Reshaping a nanobody against a DsrE/DsrF-like protein

A lysine on one strand stood out as the only basic residue at this site, among acidic side chains and patches of hydrophobic surface. It belonged to the target, a DsrE/DsrF-like family protein from Candidatus Lokiarchaeota, and the binder was a nanobody of 125 residues. All structures and effects on binding described here came from computer prediction, and none was measured.

The target sequence: MESVLVMCNSGPFGTNSTYESIRLGSGFMGLGEDINCKILFYGDAVLSVKKNLNSGKIGMDSFEEGLEMADLSELPIIVIEEDLITRGMTTRDLFEFEDCPIQVIKENQLGEIMTQFDAVFQM

The starting nanobody: QVQLQESGGGLVQPGGSLRLSCAASGFTLLPDAMGWFRQAPGKEREFVAASSRSGRRTNYADSVKGRFTISTDNAKNTVYLQMNSLNSGDTAVYYCAAVLGNRNARLLPETINYWGQGTQVTVSS

A model of the two together, with the target as the first chain:
Amino acid sequence: MESVLVMCNSGPFGTNSTYESIRLGSGFMGLGEDINCKILFYGDAVLSVKKNLNSGKIGMDSFEEGLEMADLSELPIIVIEEDLITRGMTTRDLFEFEDCPIQVIKENQLGEIMTQFDAVFQM
Amino acid sequence: QVQLQESGGGLVQPGGSLRLSCAASGFTLLPDAMGWFRQAPGKEREFVAASSRSGRRTNYADSVKGRFTISTDNAKNTVYLQMNSLNSGDTAVYYCAAVLGNRNARLLPETINYWGQGTQVTVSS
Repeated sequence: MESVLVMCNSGPFGTNSTYESIRLGSGFMGLGEDINCKILFYGDAVLSVKKNLNSGKIGMDSFEEGLEMADLSELPIIVIEEDLITRGMTTRDLFEFEDCPIQVIKENQLGEIMTQFDAVFQM
Repeated sequence: QVQLQESGGGLVQPGGSLRLSCAASGFTLLPDAMGWFRQAPGKEREFVAASSRSGRRTNYADSVKGRFTISTDNAKNTVYLQMNSLNSGDTAVYYCAAVLGNRNARLLPETINYWGQGTQVTVSS
């Protein structure tokens, strides 16, 4: 079993790094059922999973399009609680998948979590 | 600490139904797949059913297809096994199983990362 973590800490405004992280992760998932990929959005990237963010009305790529792609690919998304708190967010602010809720971890768990993957990519 | 807690076992008449539950706690990352194995006295532990976390991929042993249904509740980190049309061959200890890094529903005993303690299901007339 090959497992891949894609990490992104760049916010959704002015860049497309969070959208490209989802495209990369979805691509790994498409290689076969034996490959698992998860996305970690940390730092400013946690803003990409805030619900009701309508980027299309302000001329930016829709975060909901990216999240819909992740849902179709069954691509798990992980965020760090401390990064939410620093930005005035709670778990109630996160985009709500019907079947696979976004998982919130603590910053001090990240090291252990990274060891569970065969490869880690920083976007 | 990682724990898988089964419930819902018991005594049932042939043709009856039971619903097993397995609640997962203590995981830093949620399992990619969860499922059920069973072990009758004197026999090896055998696969029963499994589901990916999303619920979109499921797999069943041939002996239970059409009678058992696996489902998930991700908000509660719980997997369920609805068992219908039970017969004496279904008597066993049922174990919840969880796997990391494997999103397909084809589980092998040697690939299981965590096991529950088991719950007894007895089908007797």

Residues are numbered sequentially along each chain, without an antibody numbering scheme. In the starting model, CDR1 lay against the target's Gln103 and Ile113 and reached that lysine, Lys38. CDR2 faced the target's Asp71 and Glu74, while CDR3 met the stretch from Met29 to Asn36. Each round tested one or more substitutions on the best design so far, called the incumbent.

Round 1 made N102D in CDR3, and of the two designs, the variant was predicted to be the better binder. Like the asparagine before it, the aspartate only grazed the target's Asn36. Elsewhere, the binder's Arg106 gained a salt bridge to the target's Asp34, so any benefit may have been indirect. The variant became the incumbent.

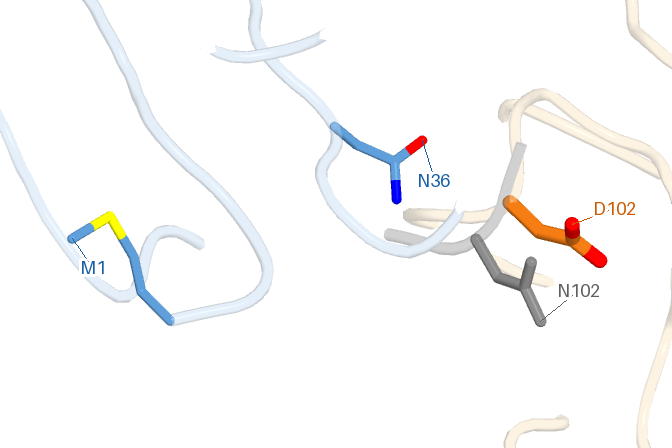
N102D near the target's Met1 and Asn36, with the old side chain gray, the new one orange and target residues blue. The close-ups each come from a single predicted structure, whose polar contacts are dashed; the text follows the consensus of the predictions, so the two can differ.

Round 2 tried L29Q in CDR1, after which binding was likely to be far poorer. The leucine had nestled against the target's Ile78, Ile113 and Phe117, and the variant could not be placed reliably. A polar amide probably gained too little on this hydrophobic patch to repay the loss of its surrounding water. Leu29 stayed.

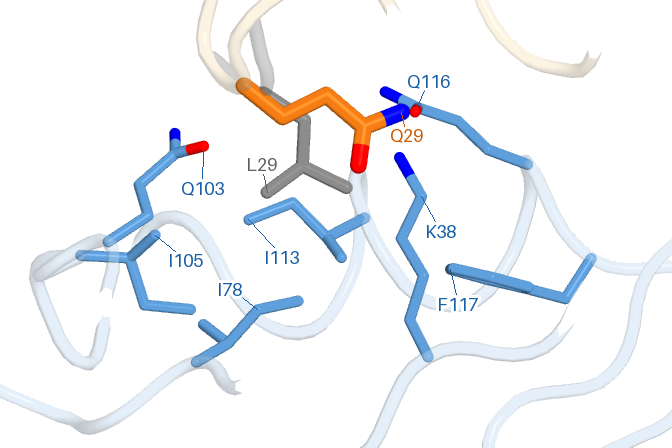
L29Q laid onto the earlier design's pose, with the target's Ile78, Ile113 and Phe117.

Round 3 introduced R53W in CDR2, and the nanobody became a weaker binder in the prediction. The arginine had only brushed the target's Pro76 and Cys100, and the model settled on no dependable arrangement with tryptophan. Such light contacts did not explain the decline. The incumbent was kept.

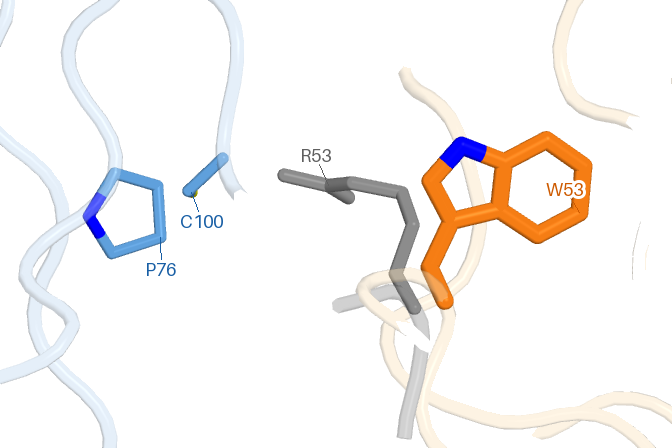
R53W beside the target's Pro76 and Cys100.

Round 4 made A105V in CDR3, and the modelled variant looked like a better binder than the incumbent. Neither side chain touched the target consistently, but other contacts shifted. The binder's Asp32 gained a hydrogen bond to the target's Asn36, Arg53 gained one to the target's Pro101 backbone, and Ser54 moved its packing from the target's Asp99 to Glu74. The binder's Arg103 lost a backbone hydrogen bond to Asn36, and the new Arg106 salt bridge disappeared. The branched valine may have altered how the loop sat. It was carried forward.

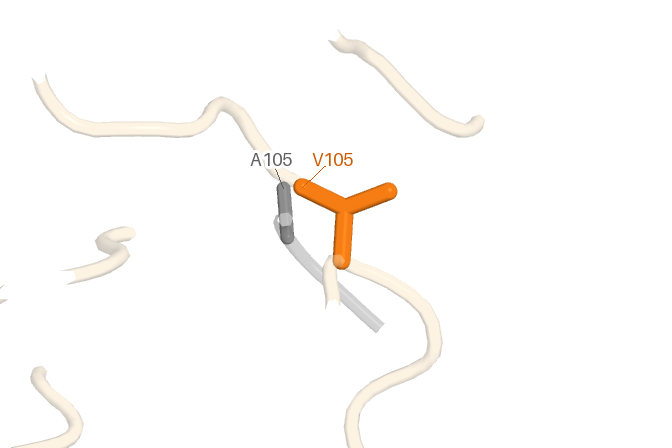
A105V, with no target residue close enough to be drawn.

Round 5 combined T28F, R53W and N104K, one in each CDR, and predicted affinity was greatly reduced. Thr28 had packed on the target's Gln109, Glu112 and Ile113 and made a backbone hydrogen bond to Gln103. Arg53 had bonded to the target's Pro101 backbone, and Asn104 had skimmed its Glu33. No trustworthy complex emerged, and the loss could not be assigned to any one substitution. The set was discarded.

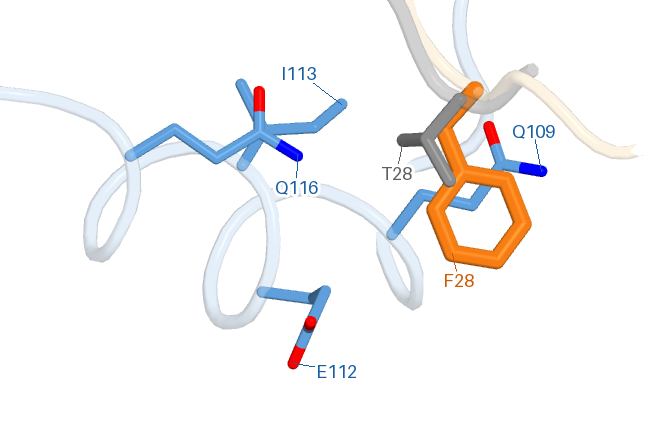
T28F, one of the round's substitutions, with the target's Gln109, Glu112 and Ile113.

Round 6 tested T28F alone, and between variant and incumbent, the incumbent was the better predicted binder. Phenylalanine covered the same helical residues of the target as threonine had, but the backbone hydrogen bond to Gln103 was gone. The larger ring may have nudged the main chain out of position, with nothing in this design to compensate. Thr28 was retained.

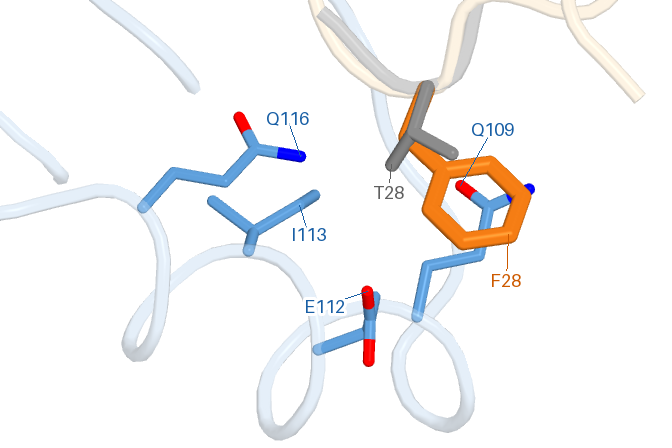
T28F against the target's Gln109, Glu112, Ile113 and Gln116.

Round 7 took N104K alone, with which binding was expected to be poorer. Lysine packed on the target's Glu33, which asparagine had scarcely reached, but formed no salt bridge. Although the binder's Ser54 regained its packing on the target's Asp99, hydrogen bonds to the target's Asn36 and to the backbones of Pro101 and Asp71 were lost. A closer touch at one spot seemed to have unsettled the rest, and the substitution was dropped.

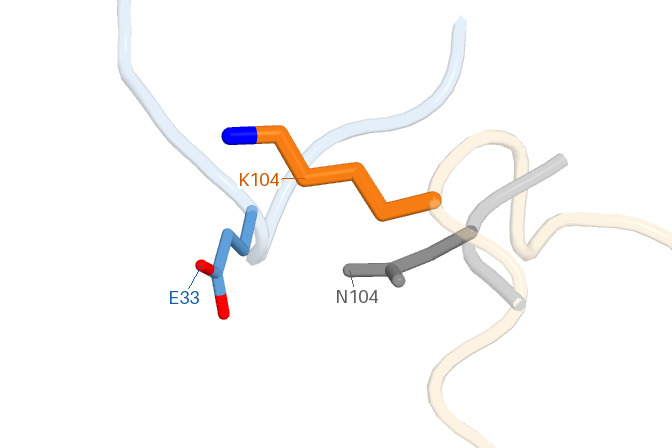
N104K near the target's Glu33, with the old binder laid onto the new pose.

Round 8 brought T28I, L30D and D32S into CDR1, and the nanobody was predicted to become a much weaker binder. Thr28 and Leu30 had both made backbone hydrogen bonds to the target's Gln103, on which Leu30 also packed, while Asp32 had engaged the target's Asn36 and Lys38. The variant's position was left uncertain, and the separate effects could not be told apart. None was adopted.

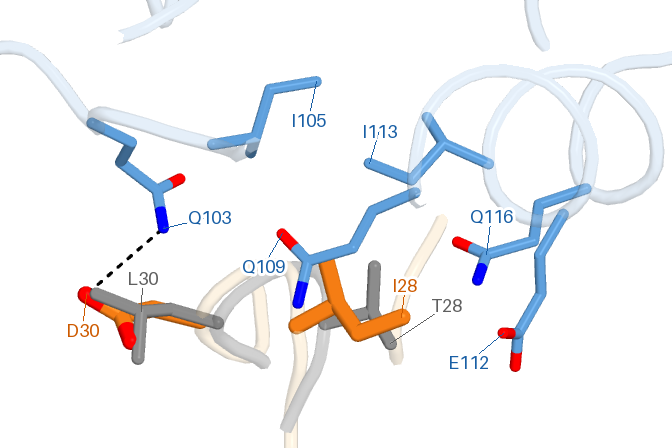
T28I and L30D near the target's Gln103, Ile105, Gln109 and Ile113.

Round 9 joined L29I, R56H and G101V, and the variant looked like a far worse binder in the model, which found no convincing fit. Leu29 had filled the hydrophobic patch, and Gly101 had lightly touched the target's Met1 and Asn36. Arg56 had formed salt bridges with the target's Asp71 and Asp99, bonded to the Asp71 backbone and packed on Glu74. A shorter, mostly neutral histidine would struggle to do that work, though any of the three changes could have been responsible. The incumbent stood.

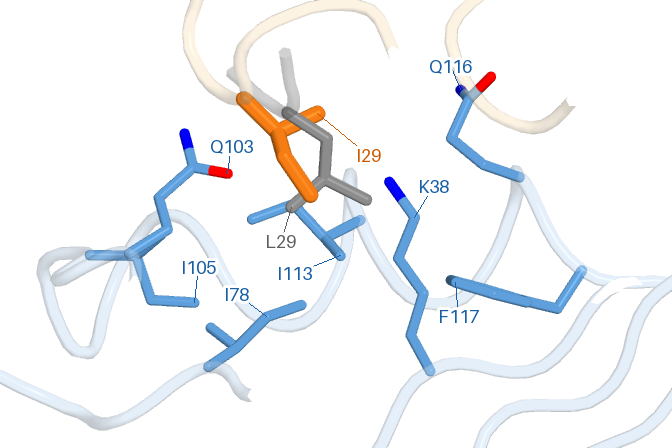
L29I, one of the round's substitutions, with the target's Ile78, Ile113 and Phe117.

Round 10 isolated D32S, and computed affinity fell sharply, with no reliable complex. The aspartate had made a salt bridge with the target's Lys38 and a hydrogen bond to Asn36. Serine is shorter and uncharged, so it presumably left the lysine without a partner. This substitution could by itself have accounted for the result of round 8, and Asp32 stayed.

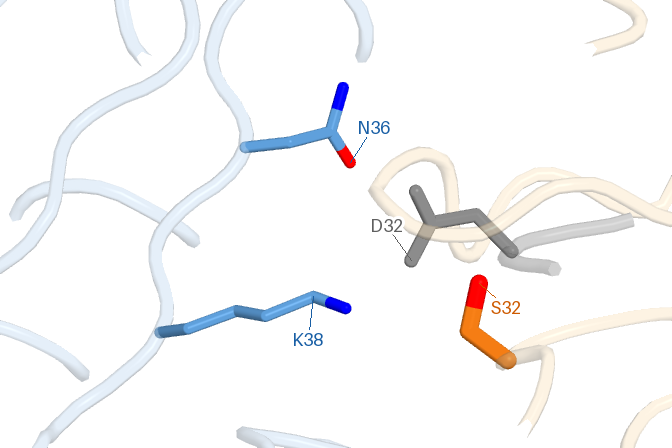
D32S facing the target's Asn36 and Lys38.

Round 11 made R103D in CDR3, and of the two, the incumbent was by far the better predicted binder. The arginine had hydrogen-bonded to the backbone of the target's Met29, Gly32 and Ile35 while packing on Met29 and Asn36. A guanidinium group can donate to several carbonyl oxygens at once, whereas aspartate cannot, and it would also bring negative charge near the target's Glu33. That probably explained why the variant had no clear placement. Arg103 was kept.

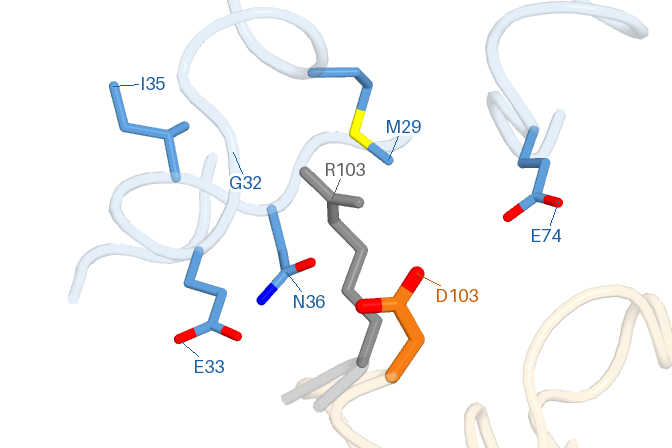
R103D with the target's Met29, Gly32, Glu33, Ile35 and Asn36.

Round 12 tried T28H, and binding was likely to be poorer. Histidine packed on the target's Gln109 and Ile113 and added a hydrogen bond to Glu112. As with phenylalanine, however, the backbone bond to Gln103 vanished, and the binder's Arg57 also lost its salt bridge to the target's Glu33. The new bond apparently did not cover these losses, and the incumbent remained.

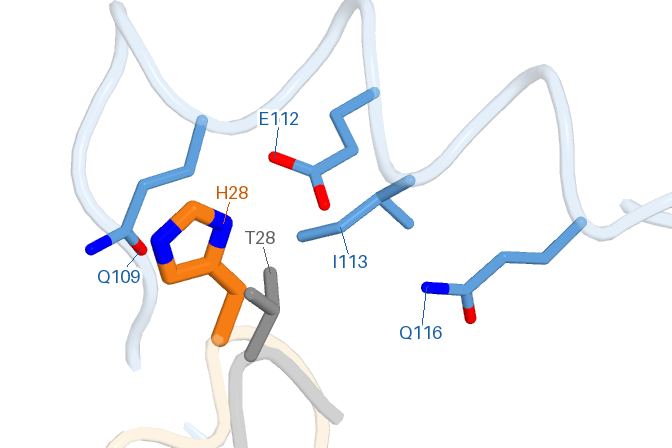
T28H beside the target's Gln109, Glu112 and Ile113.

Round 13 introduced N104Q, giving a weaker binder by prediction. Like lysine, glutamine packed on the target's Glu33. The binder's Arg53 again lost its bond to the target's Pro101 backbone, and Arg56 lost both its hydrogen bond and its salt bridge to the target's Asp71. That both longer side chains disturbed CDR2 suggested that length mattered more here than charge. Asn104 was retained.

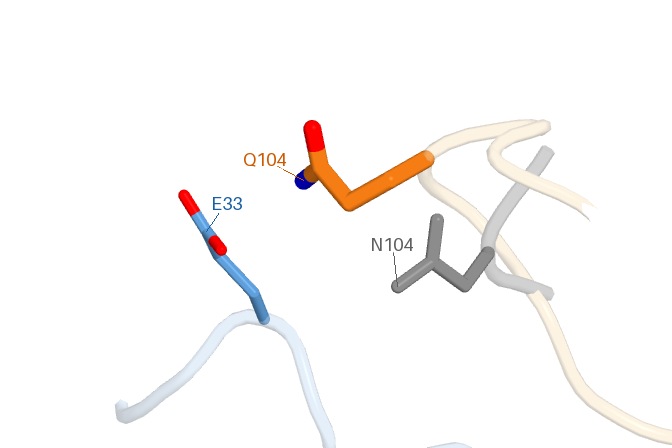
N104Q next to the target's Glu33.

Round 14 combined T28F, R53W and D102S, and the modelled variant looked like a better binder than the incumbent. Trp53 gave up arginine's bond to the target's Pro101, but bonded to the Glu74 backbone and packed on Pro76 and Cys100. Phe28 lay on the target's helix, again without the Gln103 bond, and Ser102 just reached the target's Asn36. The binder's Leu29 exchanged contact with the target's Phe117 for Gln103. T28F and R53W had each lost alone, and together alongside N104K, so their worth seemed to depend on context. D102S was never tested separately, and no single substitution could be credited. All three entered the incumbent.

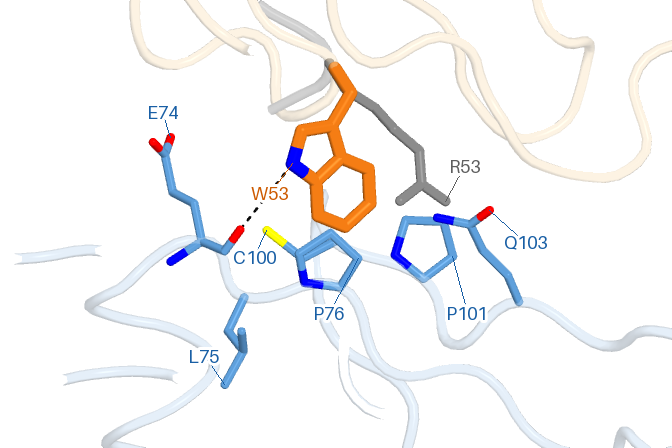
R53W, one of the round's substitutions, among the target's Glu74, Pro76, Cys100 and Pro101.

Round 15 made W53F, and predicted affinity was reduced. Phenylalanine packed on the target's Cys100 and Pro101, but lost the contact with Pro76 and the hydrogen bond to the Glu74 backbone. Its ring is smaller and lacks the indole NH, which suggested that this design used both the breadth and the donor of tryptophan. Trp53 stayed.

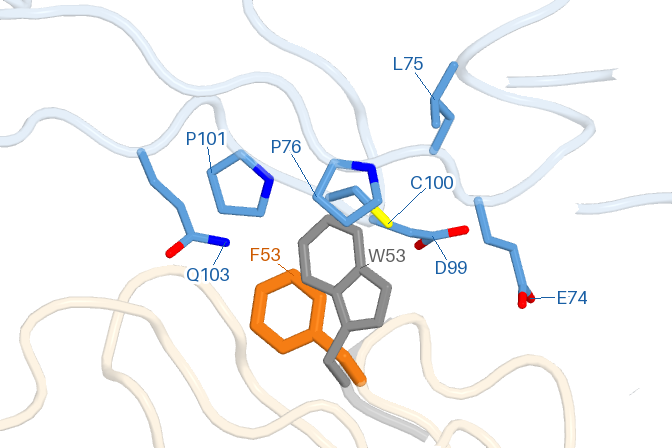
W53F with the target's Glu74, Pro76, Cys100 and Pro101.

Round 16 put together W53Y, R57H and R103W, and the incumbent was predicted to be much the better binder of the two. The substitutions replaced the indole by the target's Pro76, the arginine paired with its Glu74, and the arginine bonded to its backbone from Met29 to Ile35. No credible complex formed. Losing Arg103 was a plausible cause given round 11, but it was not isolated here. The set was rejected.

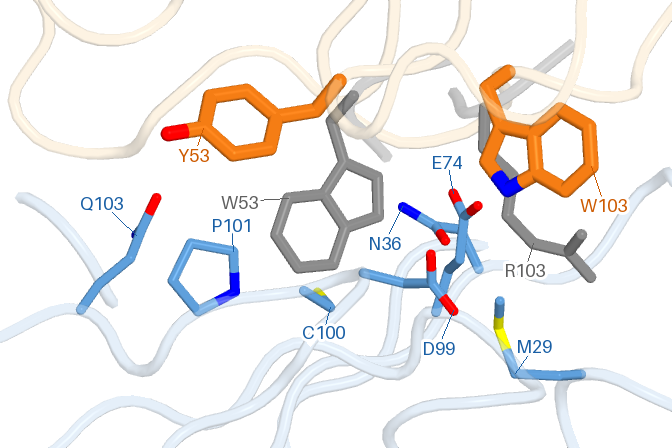
W53Y and R103W near the target's Met29, Asn36, Glu74 and Cys100.

Round 17 tried G101R in CDR3, and binding was expected to be far poorer. Glycine had sat lightly by the target's Ser3 and Asn36. Arginine packed on the target's Lys38 and Gln116 and hydrogen-bonded to the latter, while the binder's Leu29 regained the target's Phe117. Yet it also placed a positive charge beside Lys38, and repulsion or crowding probably outweighed the added contacts. Gly101 was kept.

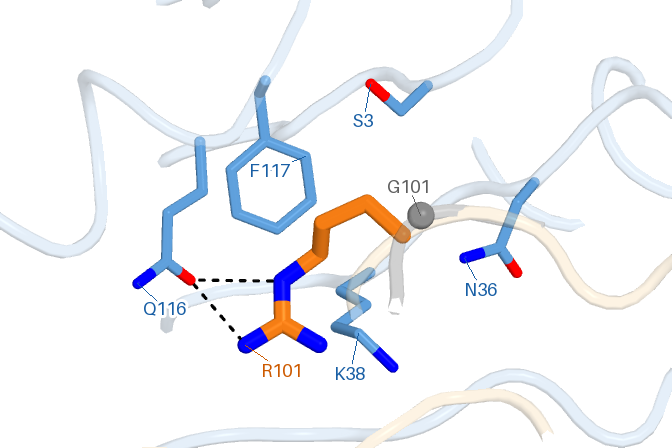
G101R near the target's Asn36, Lys38 and Gln116.

The best design overall was that of round 14, which differed from the start by T28F, R53W, N102S and A105V. It was predicted to bind far better than the starting nanobody, although confidence in its modelled interface was only moderate.

Its sequence: QVQLQESGGGLVQPGGSLRLSCAASGFFLLPDAMGWFRQAPGKEREFVAASSWSGRRTNYADSVKGRFTISTDNAKNTVYLQMNSLNSGDTAVYYCAAVLGSRNVRLLPETINYWGQGTQVTVSS

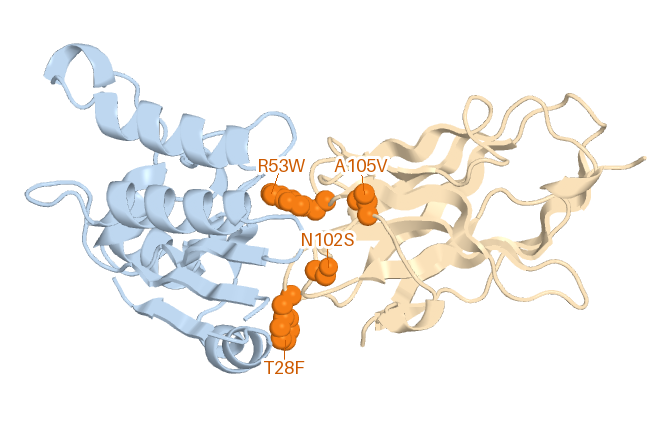
The whole final complex, with the target pale blue, the binder pale orange and the side chains that differ from the start as orange spheres.

For this target, the predictions favored a binder with aspartate at 32 to meet the target's Lys38, hydrophobic leucine at 29 against its Ile78 and Ile113, and arginine at 103 to bond to the backbone of its Met29, Gly32 and Ile35. Single substitutions at each caused large predicted losses. The binder's Arg56 and Arg57 answered the target's acidic Asp71, Glu74 and Asp99, Leu30 held its Gln103, and framework Asn74 met its Asp99 and Pro101, though none was tested alone. Valine was preferred to alanine at binder position 105, away from the contact surface. Tryptophan at 53 and phenylalanine at 28 were favored only as a set with serine at 102. The predictions argued against a polar residue at 29, loss of the charge at 32 or its reversal at 103, longer side chains at 104, and a bulky positive residue at 101 beside the target's lysine.